# Mutating an antibody against a BlaI/MecI/CopY family regulator

The target is a bacterial transcriptional regulator of the BlaI/MecI/CopY family.

Target sequence: MSTTKSIKPTESELEILQVLWEKGTASVREVHEQLLKVKDAGYTTTLKLMQIMFEKGLVKRDDSIKTHIYQAAVSREKHKNICWVK

Starting antibody Fv, with heavy and light chains each numbered sequentially: VH: QVQLQESGPGLVKPSETLSLTCTVSGGSISNYAWSWIRQPPGKGLEWIGYIIDSEYTSYNPSLKSRVTISVDTAKNQFSLNLNSVTAADTAVYYCAREGGGYEDGKPDHQGMGVWGQGTPVTVSS VL: DIVMTQSPLSLPVTPGEPASMSCRSSQSLVDSDGDNLLDWYLQKPGQSPQLLIYLASNRFSGVSDRFSGSGSGTNFTLKISRVEAEDVGVYYCMQSLQDPRTFGPGTKVDIK

The predicted pose of the binder on its target:
């Protein structure tokens, strides 16, 4: 029922989720470009983290087209509530 | 201005553990992939592994049973442990950071743009 | 593992003349965003490797515009428009599409 809700993101993973919450959906390149506005980060690091986040259930990925498109698995509000309501 | 410096013993006895530390200055360790690479005398470069986000590791399958990479966030350092060494592990060992660097109008770089100076390690009786 | 090969393994050059070398991968290096995850490094004698080209064709900061990278998929080329004495060293390609990251065997560039 709530397996995706029980996984706590790391600080870097939360920063990626913030970008996805703001954009709705994004490619790795699009997330990376937003991260660069506020920090120095490597593209392959962003790529690998988003792949790991997909495996952990923190994000969803649409593979139906050539460019993979990601979105947060749960909303910002539901993420905050997981930590306490349970 | 990120700088990397390897440190550790230059001589290790066979069957013992090689332990190296890379000290990161001028930047935070938590935002990148941090790699170890080695080069045996007169030979090419061999990727050992990396650690991402102080947590996620990936190792060369040729070494994976013997290698551990870890982070000490408080010291801004990451480390390599290679168990049960033999003469074949004699090499110069490098630490490196993947990614970083911003230029307008260009994709951010993907490769290992920052390397340590390298530290020679000899495995000998 | 993605196998990387380079040719030639030894490349004698004359200062002022162009030079070219190739790198091939056992499978495509194109990622889901369409980028080629292929880098070029130069290791000068007695030094650490230094990044020259990333994503197949982008020059790293501070790298001379005499260096250019090209290619896609499995076949990549590094060119030096006019060789200088300081270009001597071993040039490695490396793929970062898959783990383990793998380097080519290197092209050793020497002045003839």
């Amino acid at each position: 029922m709530s397996t995706t809700k029980s996984i706590k993101p790391t600080e870097s993973e939360l920063e990626i989720l913030q970008v996805l919450w703001e954009k709705g959906t994004a490619s790795v390149r699009e997330v990376h470009e937003q991260l660069l506005k506020v920090k120095d980060a490597g593209y392959t690091t962003t790529l690998k983290l988003m792949q790991i986040m997909f495996e952990k259930g923190l994000v969803k990925r649409d593979d139906s087209i050539k460019t993979h498109i990601y979105q947060a698995a749960v909303s910002r509000e539901k993420h905050k509530n997981i930590c306490w309501v349970k | 201005q990120v700088q990397l410096q390897e440190s550790g013993p230059g001589l290790v006895k066979p069957s013992e553990t090689l332990s190296l530390t890379c000290t990161v200055s001028g930047g935070s360790i938590s935002n990148y992939a941090w790699s170890w690479i080695r080069q045996p005398p007169g030979k090419g470069l061999e990727w050992i592994g990396y650690i991402i986000d102080s947590e996620y590791t990936s190792y060369n399958p040729s070494l994976k049973s013997r290698v551990t990479i870890s982070v000490d966030t408080a010291k801004n350092q990451f480390s390599l442990n290679l168990n049960s060494v033999t003469a074949a592990d004699t090499a110069v060992y490098y630490c490196a950071r993947e990614g970083g660097g911003y230029e307008d109008g260009k994709p951010d770089h993907q490769g290992m743009g920052v390397w340590g100076q390298g530290t020679p390690v000899t495995v000998s009786s | 593992d993605i196998v990387m090969t380079q040719s030639p393994l030894s490349l004698p050059v004359t200062p002022g003349e162009p030079a070219s070398m190739s790198c091939r991968s056992s499978q495509s290096l194109v990622d889901s965003d369409g980028d080629n995850l292929l880098d070029w490094y130069l290791q000068k004698p007695g030094q650490s490797p230094q990044l020259l080209i990333y994503l197949a064709s982008n020059r790293f900061s501070g790298v001379s515009d005499r260096f250019s990278g090209s290619g896609s998929g499995t076949n990549f080329t590094l060119k030096i428009s006019r060789v200088e004495a300081e270009d001597v060293g071993v040039y490695y390609c490396m793929q970062s599409l898959q783990d383990p990251r793998t380097f080519g065997p290197g092209t050793k560039v020497d002045i003839k």

The structures and binding effects described here may be plausible, but they are computed and have not been measured.

Variant 1. With heavy D53->A + heavy E98->Q + heavy Q110->W + light S32->I, the modelled interaction gets weaker, and the starting design remains the incumbent. In that design, heavy D53 hydrogen-bonds to target T10 and S12, heavy Q110 rests against target Y43 and T44, and heavy E98 grazes T44. Light S32 lies against target H68 and makes a backbone hydrogen bond to target T67. The variant cannot be placed reliably on the target, so its contacts cannot tell us which mutation does the harm.

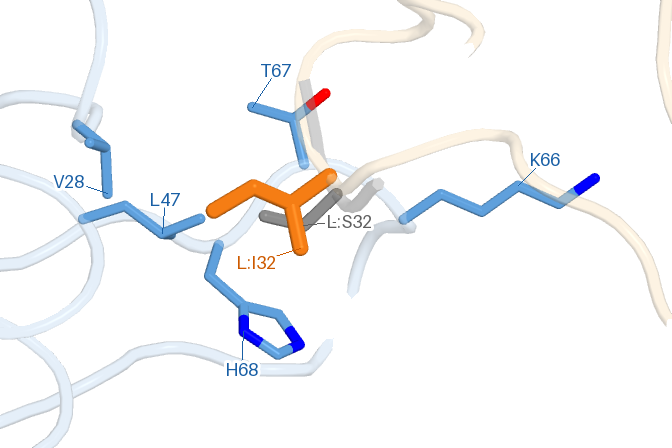
Light S32->I near target V28, L47, K66, T67 and H68, with the old side chain in gray, the new one in orange and target residues in blue. Throughout, dashed lines are the polar contacts of just the one model drawn; the discussion ignores those that don't recur across predictions.

Variant 2. Heavy H109->N, tried alone, weakens the modelled interaction. The histidine, in CDR-H3, only brushes target Y43, so there is little direct contact to lose by swapping its ring for a smaller amide. No dependable pose emerges for the asparagine version, leaving the result unexplained. The incumbent stays.

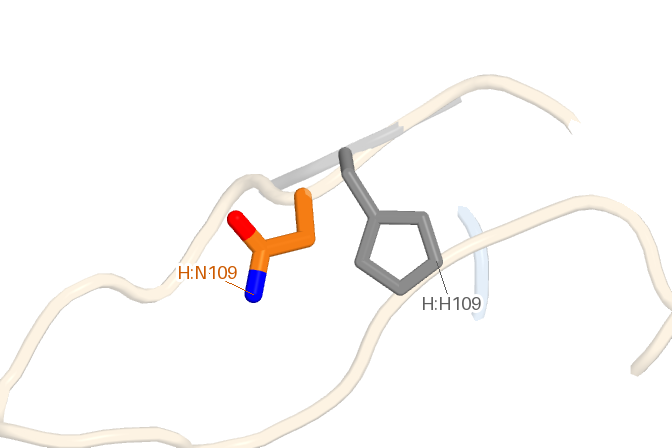
Heavy H109->N, with no target residue close enough to be drawn.

Variant 3. Heavy Y50->E + heavy H109->N + light D31->S + light S32->I makes the modelled interaction much stronger, and all four mutations enter the new incumbent. In CDR-H2, heavy Y50 simply leans on target K48, whereas glutamate meets its positive charge in a salt bridge. Heavy N109 now hydrogen-bonds to target D40 and pairs backbone to backbone with target Y43. In CDR-L1, light S31 hydrogen-bonds to that same tyrosine, where the aspartate has no steady contact. Light I32 gives up the backbone bond to target T67 and sits against target L47 and H68. The wider interface shifts too: heavy N31, R97 and E98 gain polar links to target S12, D40 and T45 respectively, while heavy Y32 and A33 lose hydrogen bonds. No single mutation can take the credit, and the contrast with variant 2 suggests that the effect of heavy N109 may depend on its surroundings.

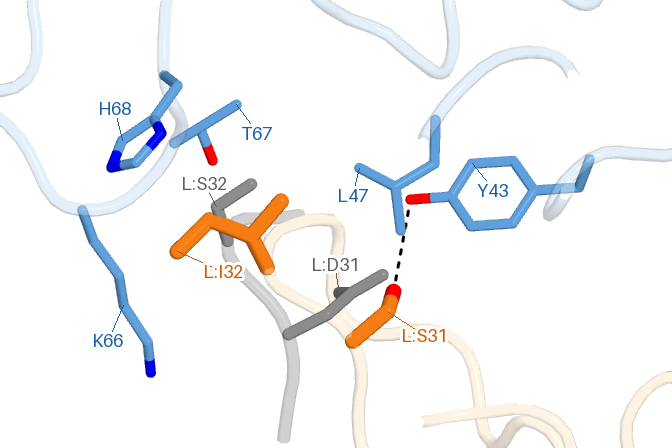
Light S32->I and light D31->S, with target Y43, L47, K66, T67 and H68.

Variant 4. Light I32->S restores the starting residue, and the modelled interaction gets stronger. Serine loses the isoleucine's contact with target L47, keeps the one with target H68 and recovers the backbone hydrogen bond to target T67. A small polar side chain probably lets the loop settle where that bond can form, which seems to be worth more than the added hydrophobic contact. The serine is carried forward.

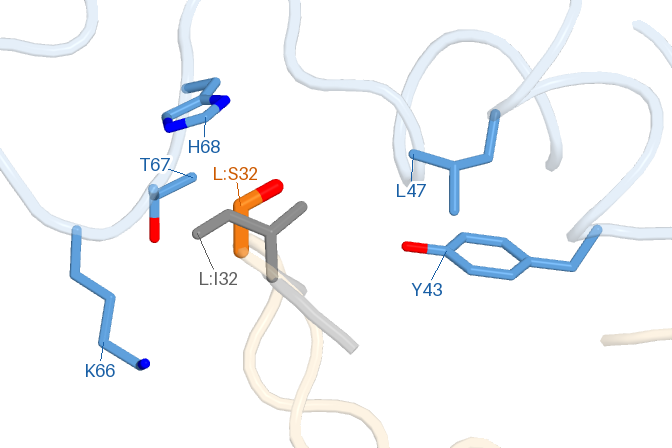
Light I32->S among target Y43, L47, K66, T67 and H68.

Variant 5. Under heavy Y32->F + heavy D53->Y + light D33->G + light L55->D, the modelled interaction becomes much weaker. In the incumbent, heavy Y32 touches target D40, and heavy D53 hydrogen-bonds to target T10 and S12. Light D33 bonds to target Y43 and the backbone of target R29, a residue that light L55 only skims. Removing two hydrogen-bonding aspartates is a plausible cause, but the new pose is too uncertain to confirm it. None of these mutations is kept.

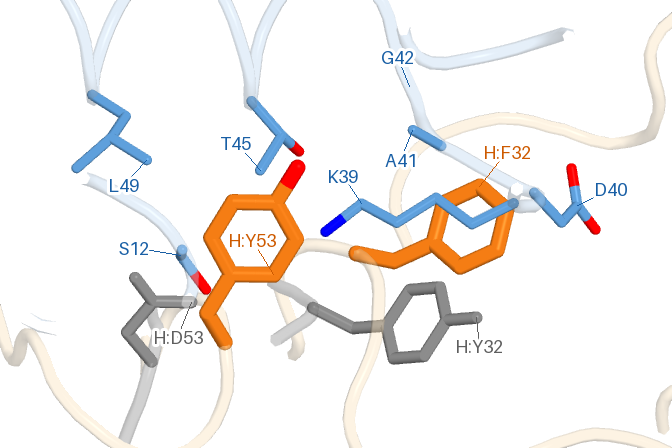
Heavy D53->Y and heavy Y32->F, with target S12, K39, D40, A41, G42, T45 and L49.

Variant 6. Light D99->S leaves the modelled interaction much weaker. This CDR-L3 aspartate forms a salt bridge with target K48, while the shorter, neutral serine finds no lasting partner. A backbone hydrogen bond from heavy N109 to target H32 also disappears. Contact with the lysine from this loop appears to matter even with heavy E50 present, and the incumbent keeps its aspartate.

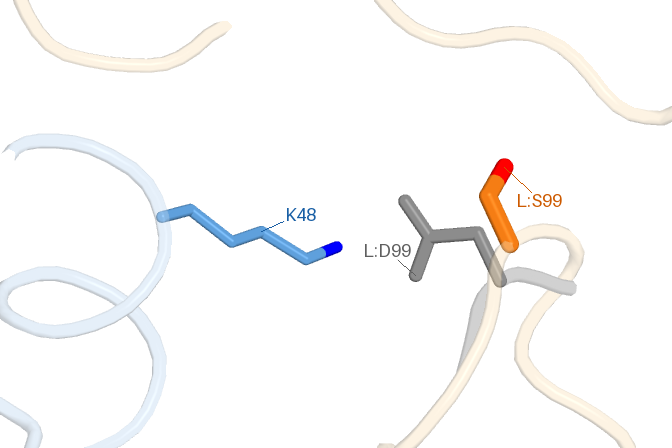
Light D99->S beside target K48.

Variant 7. When heavy N109->R is applied, the modelled interaction gets weaker. In the incumbent, the asparagine residue links to target H32, D40, A41 and Y43 through side-chain and backbone hydrogen bonds. Arginine retains only the backbone pairing with Y43. Although a positive charge might look attractive near target D40, the long side chain probably cannot fit the close network that a compact amide does. Asparagine stays.

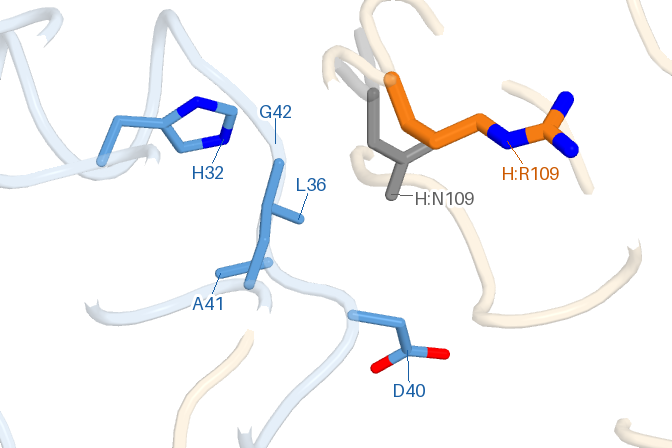
Heavy N109->R, with target H32, L36, D40, A41 and G42.

Variant 8. Light D35->F, in CDR-L1, gives a weaker modelled interaction. The aspartate's salt bridge with target R29 is replaced by a ring lying against target R29 and Y43. Heavy D108 also loses its salt bridge to that arginine and its hydrogen bond to target H32, though light D33 gains a bond to target S27. The arginine seems better served by an opposite charge than by an aromatic surface, and the mutation is dropped.

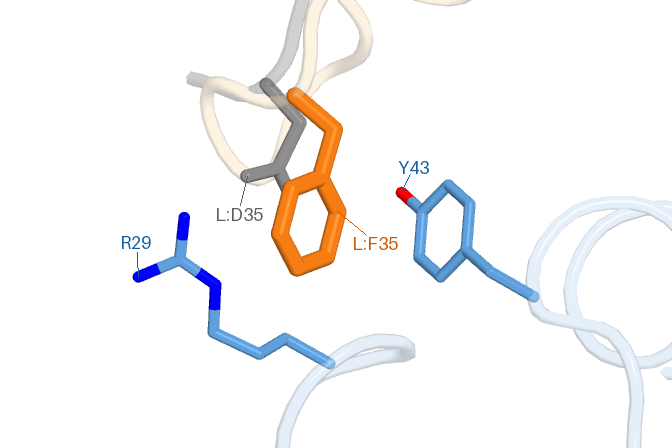
Light D35->F next to target R29 and Y43.

Variant 9. The combination heavy D53->A + heavy D108->L + light S32->I + light D35->Y sharply weakens the modelled interaction. Heavy A53 touches target L49 but cannot make the aspartate's hydrogen bonds to target T10 and S12. Both salt bridges to target R29 vanish, as heavy L108 has no stable contact and light Y35 merely rests on target R29 and Y43. Light I32 again lacks the backbone bond to target T67. Trading so many polar links for nonpolar contact probably explains the result, although the individual costs cannot be separated. The incumbent holds.

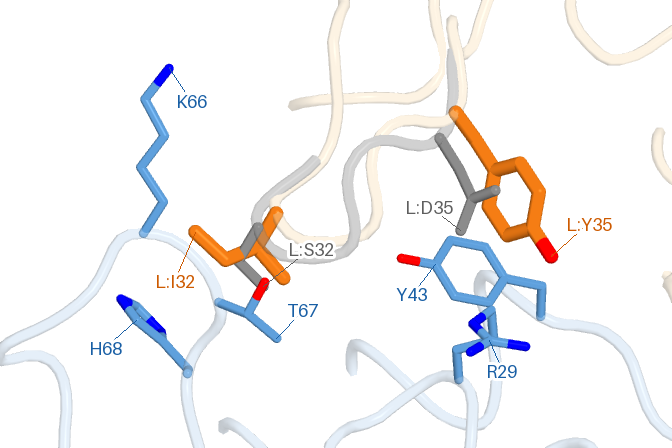
Light S32->I and light D35->Y, with target R29, Y43, K66, T67 and H68.

Variant 10. With heavy E98->V + heavy D108->K, both in CDR-H3, the modelled interaction is far weaker. Valine cannot reproduce the glutamate's hydrogen bond to target T45 and only grazes target T44 and T45. Lysine loses the aspartate's links to target R29 and H32, plausibly because its charge now matches the arginine's. Heavy Y32, Y102 and P107 pick up contacts, but heavy R97 and G100 lose their bonds to target D40. Either mutation could be responsible, and neither is retained.

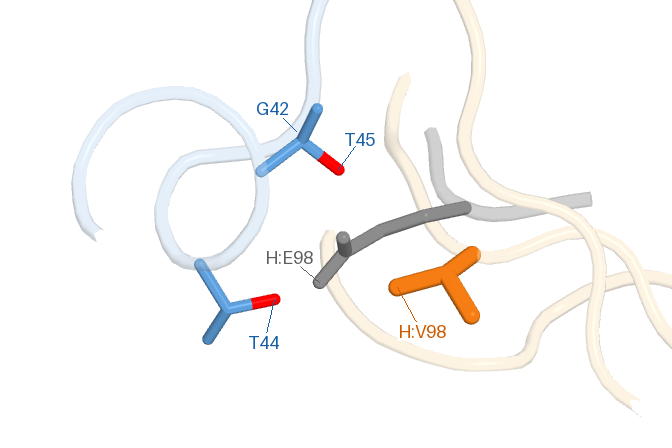
Heavy E98->V near target G42, T44 and T45.

Variant 11. Heavy N31->F + light S31->D strengthens the modelled interaction, and the pair joins the incumbent. In CDR-H1, heavy N31 offers a hydrogen bond to target S12, whereas phenylalanine nestles among target S12, L35, K39, A41, T45 and L49. The leucines, the alanine and the carbon stretch of the lysine make a natural setting for an aromatic ring. Light D31, the starting residue, keeps the serine's hydrogen bond to target Y43 and also presses against it. Heavy Y32 and Y56 gain packing on target A41 and K56 respectively. Filling the largely nonpolar patch is an appealing explanation, but neither mutation is tested alone.

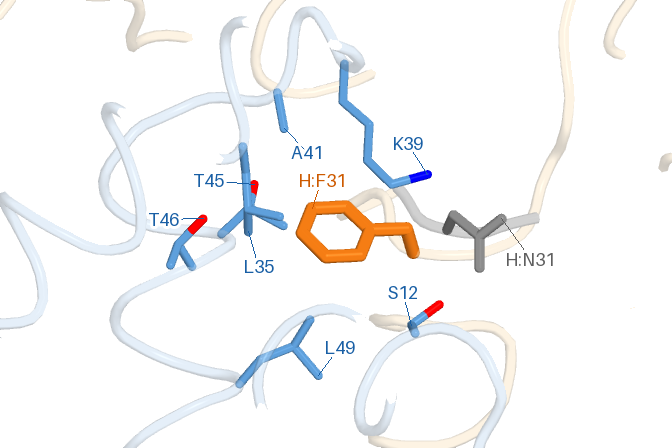
Heavy N31->F, with target S12, L35, K39, A41, T45, T46 and L49.

Variant 12. After light D31->N + light D99->Y, the modelled interaction is essentially unchanged, so the incumbent stays. Light N31 preserves the hydrogen bond to target Y43. Light Y99 lies against target K48 in place of the salt bridge, and heavy E50 loses its bridge to that lysine as well, while heavy Q110 gains contact with target Y43. Set beside variant 6, this suggests that light position 99 needs to reach the lysine but may do so through either charge or packing. Compensation by the other mutation cannot be excluded.

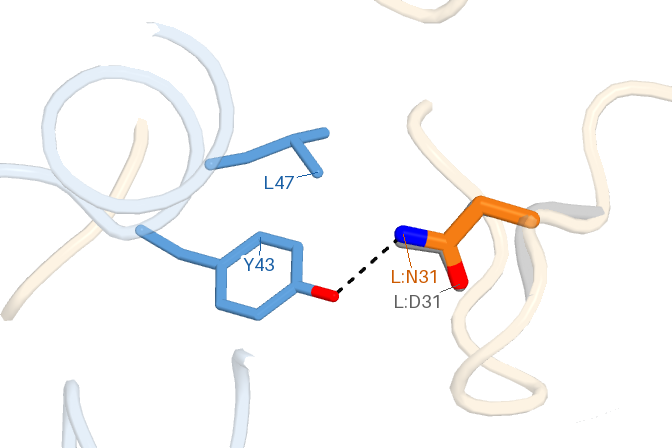
Light D31->N beside target Y43 and L47.

Variant 13. Light D31->W makes the modelled interaction much weaker. The tryptophan contacts target L47 and Q51, abandoning the aspartate's hydrogen bond and packing with target Y43. Across the interface, heavy R97 and G100 lose their bonds to target D40. Since aspartate, serine and asparagine can all bond to the tyrosine from here, the likely problem is a bulky ring that shifts the antibody's seating. The mutation is discarded.

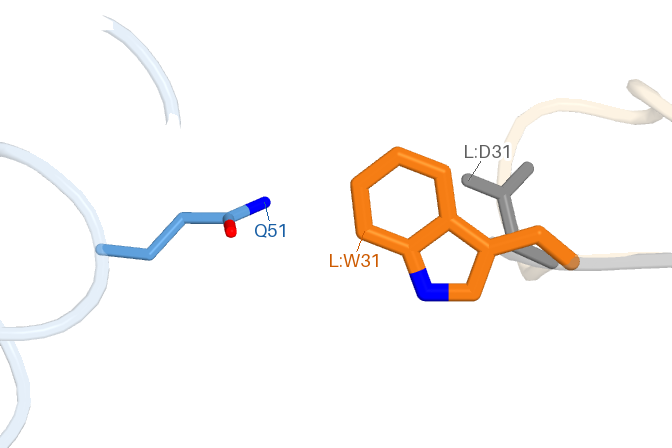
Light D31->W near target Q51, with the old binder laid onto the new pose.

Variant 14. Heavy Y56->W + heavy G101->L + light L37->Y + light S96->I yields a far weaker modelled interaction. Heavy W56 still touches target I52 and K56, but it lacks the tyrosine's hydrogen bonds to target E13 and K56. Light Y37 loses the leucine's fit against target Y43 and T44. Heavy G101 and light S96 just brush target D40 and T44 respectively, and their replacements make no consistent contact. All four residues grow while engaging the target less, which suggests crowding without singling out a cause. The incumbent is unchanged.

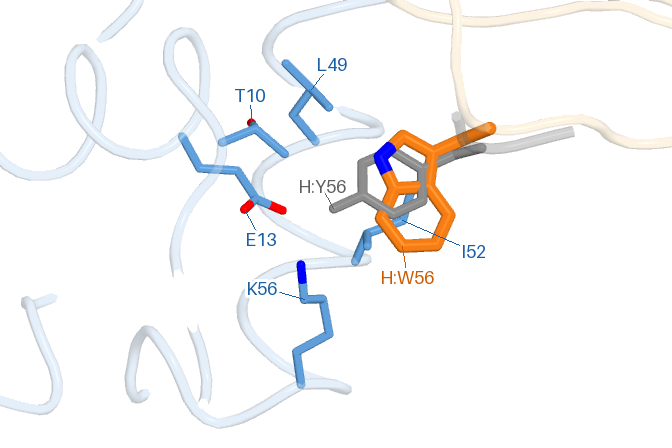
Heavy Y56->W, with target T10, E13, L49, I52 and K56.

Variant 15. With light D33->V, the modelled interaction gets weaker. The aspartate hydrogen-bonds to target Y43 and the backbone of target R29, while valine, with no polar side-chain atoms, only skims those residues and target T67. Neighbouring light D31 and S32 also lose their packing against target Y43 and H68, so the aspartate may help position this stretch of CDR-L1. It stays in place.

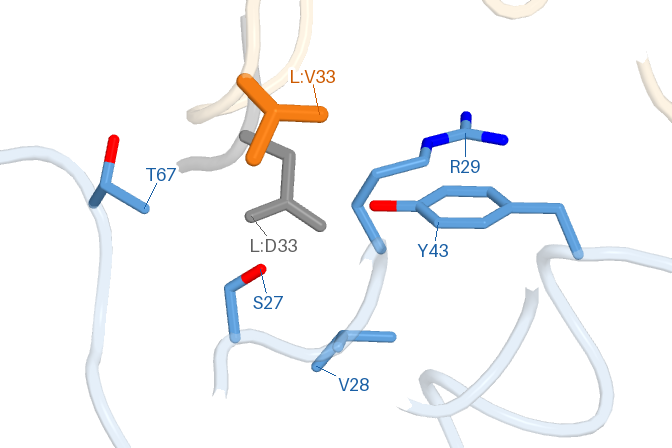
Light D33->V among target S27, V28, R29, Y43 and T67.

The best design overall is variant 11: VH: QVQLQESGPGLVKPSETLSLTCTVSGGSISFYAWSWIRQPPGKGLEWIGEIIDSEYTSYNPSLKSRVTISVDTAKNQFSLNLNSVTAADTAVYYCAREGGGYEDGKPDNQGMGVWGQGTPVTVSS VL: DIVMTQSPLSLPVTPGEPASMSCRSSQSLVDSDGDNLLDWYLQKPGQSPQLLIYLASNRFSGVSDRFSGSGSGTNFTLKISRVEAEDVGVYYCMQSLQDPRTFGPGTKVDIK

Its modelled interaction is much stronger than that of the starting design, and its interface is predicted with confidence. The net change is heavy N31->F + heavy Y50->E + heavy H109->N, since both light-chain mutations from variant 3 have reverted.

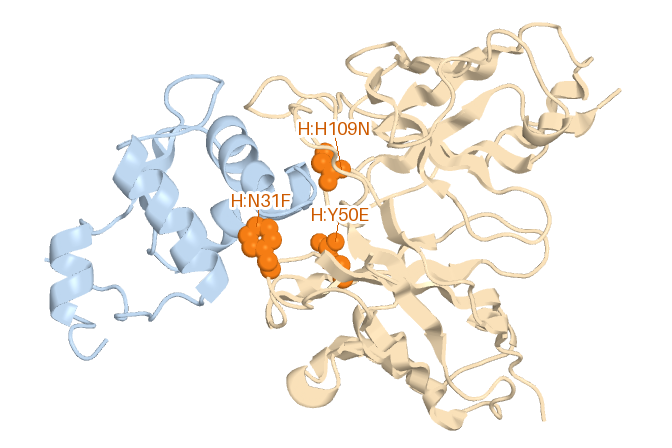
The whole final complex, with the target in pale blue, the binder in pale orange and side chains that differ from the start as orange spheres.

For this target, the predictions favor acidic side chains facing its basic residues. Heavy D108 and light D35 pair with target R29, and heavy E50 and light D99 pair with target K48. A tyrosine may be able to stand in at light position 99, but serine is costly there.

They also favor aromatic rings at particular sites: heavy F31 on the patch around target L35, A41 and L49, and heavy Y56, which covers target I52 while hydrogen-bonding to target E13 and K56. Along target D40 to T45, the preferred design builds a polar network from heavy R97, E98, N109 and Q110 and the backbone of heavy G100, with compact asparagine doing better than arginine at heavy position 109. Heavy D53 adds hydrogen bonds to target T10 and S12. Several of these preferences rest on modelled contacts and combined mutations, so they are less certain than those tested singly.

In CDR-L1, the predictions favor small polar residues: light D31 and D33 around target Y43, and light S32 beside target T67 and H68. The changes to avoid are bulky or hydrophobic side chains at those three positions, loss of the acids facing target R29, and mutations that pull CDR-H3 away from its bonds to target D40.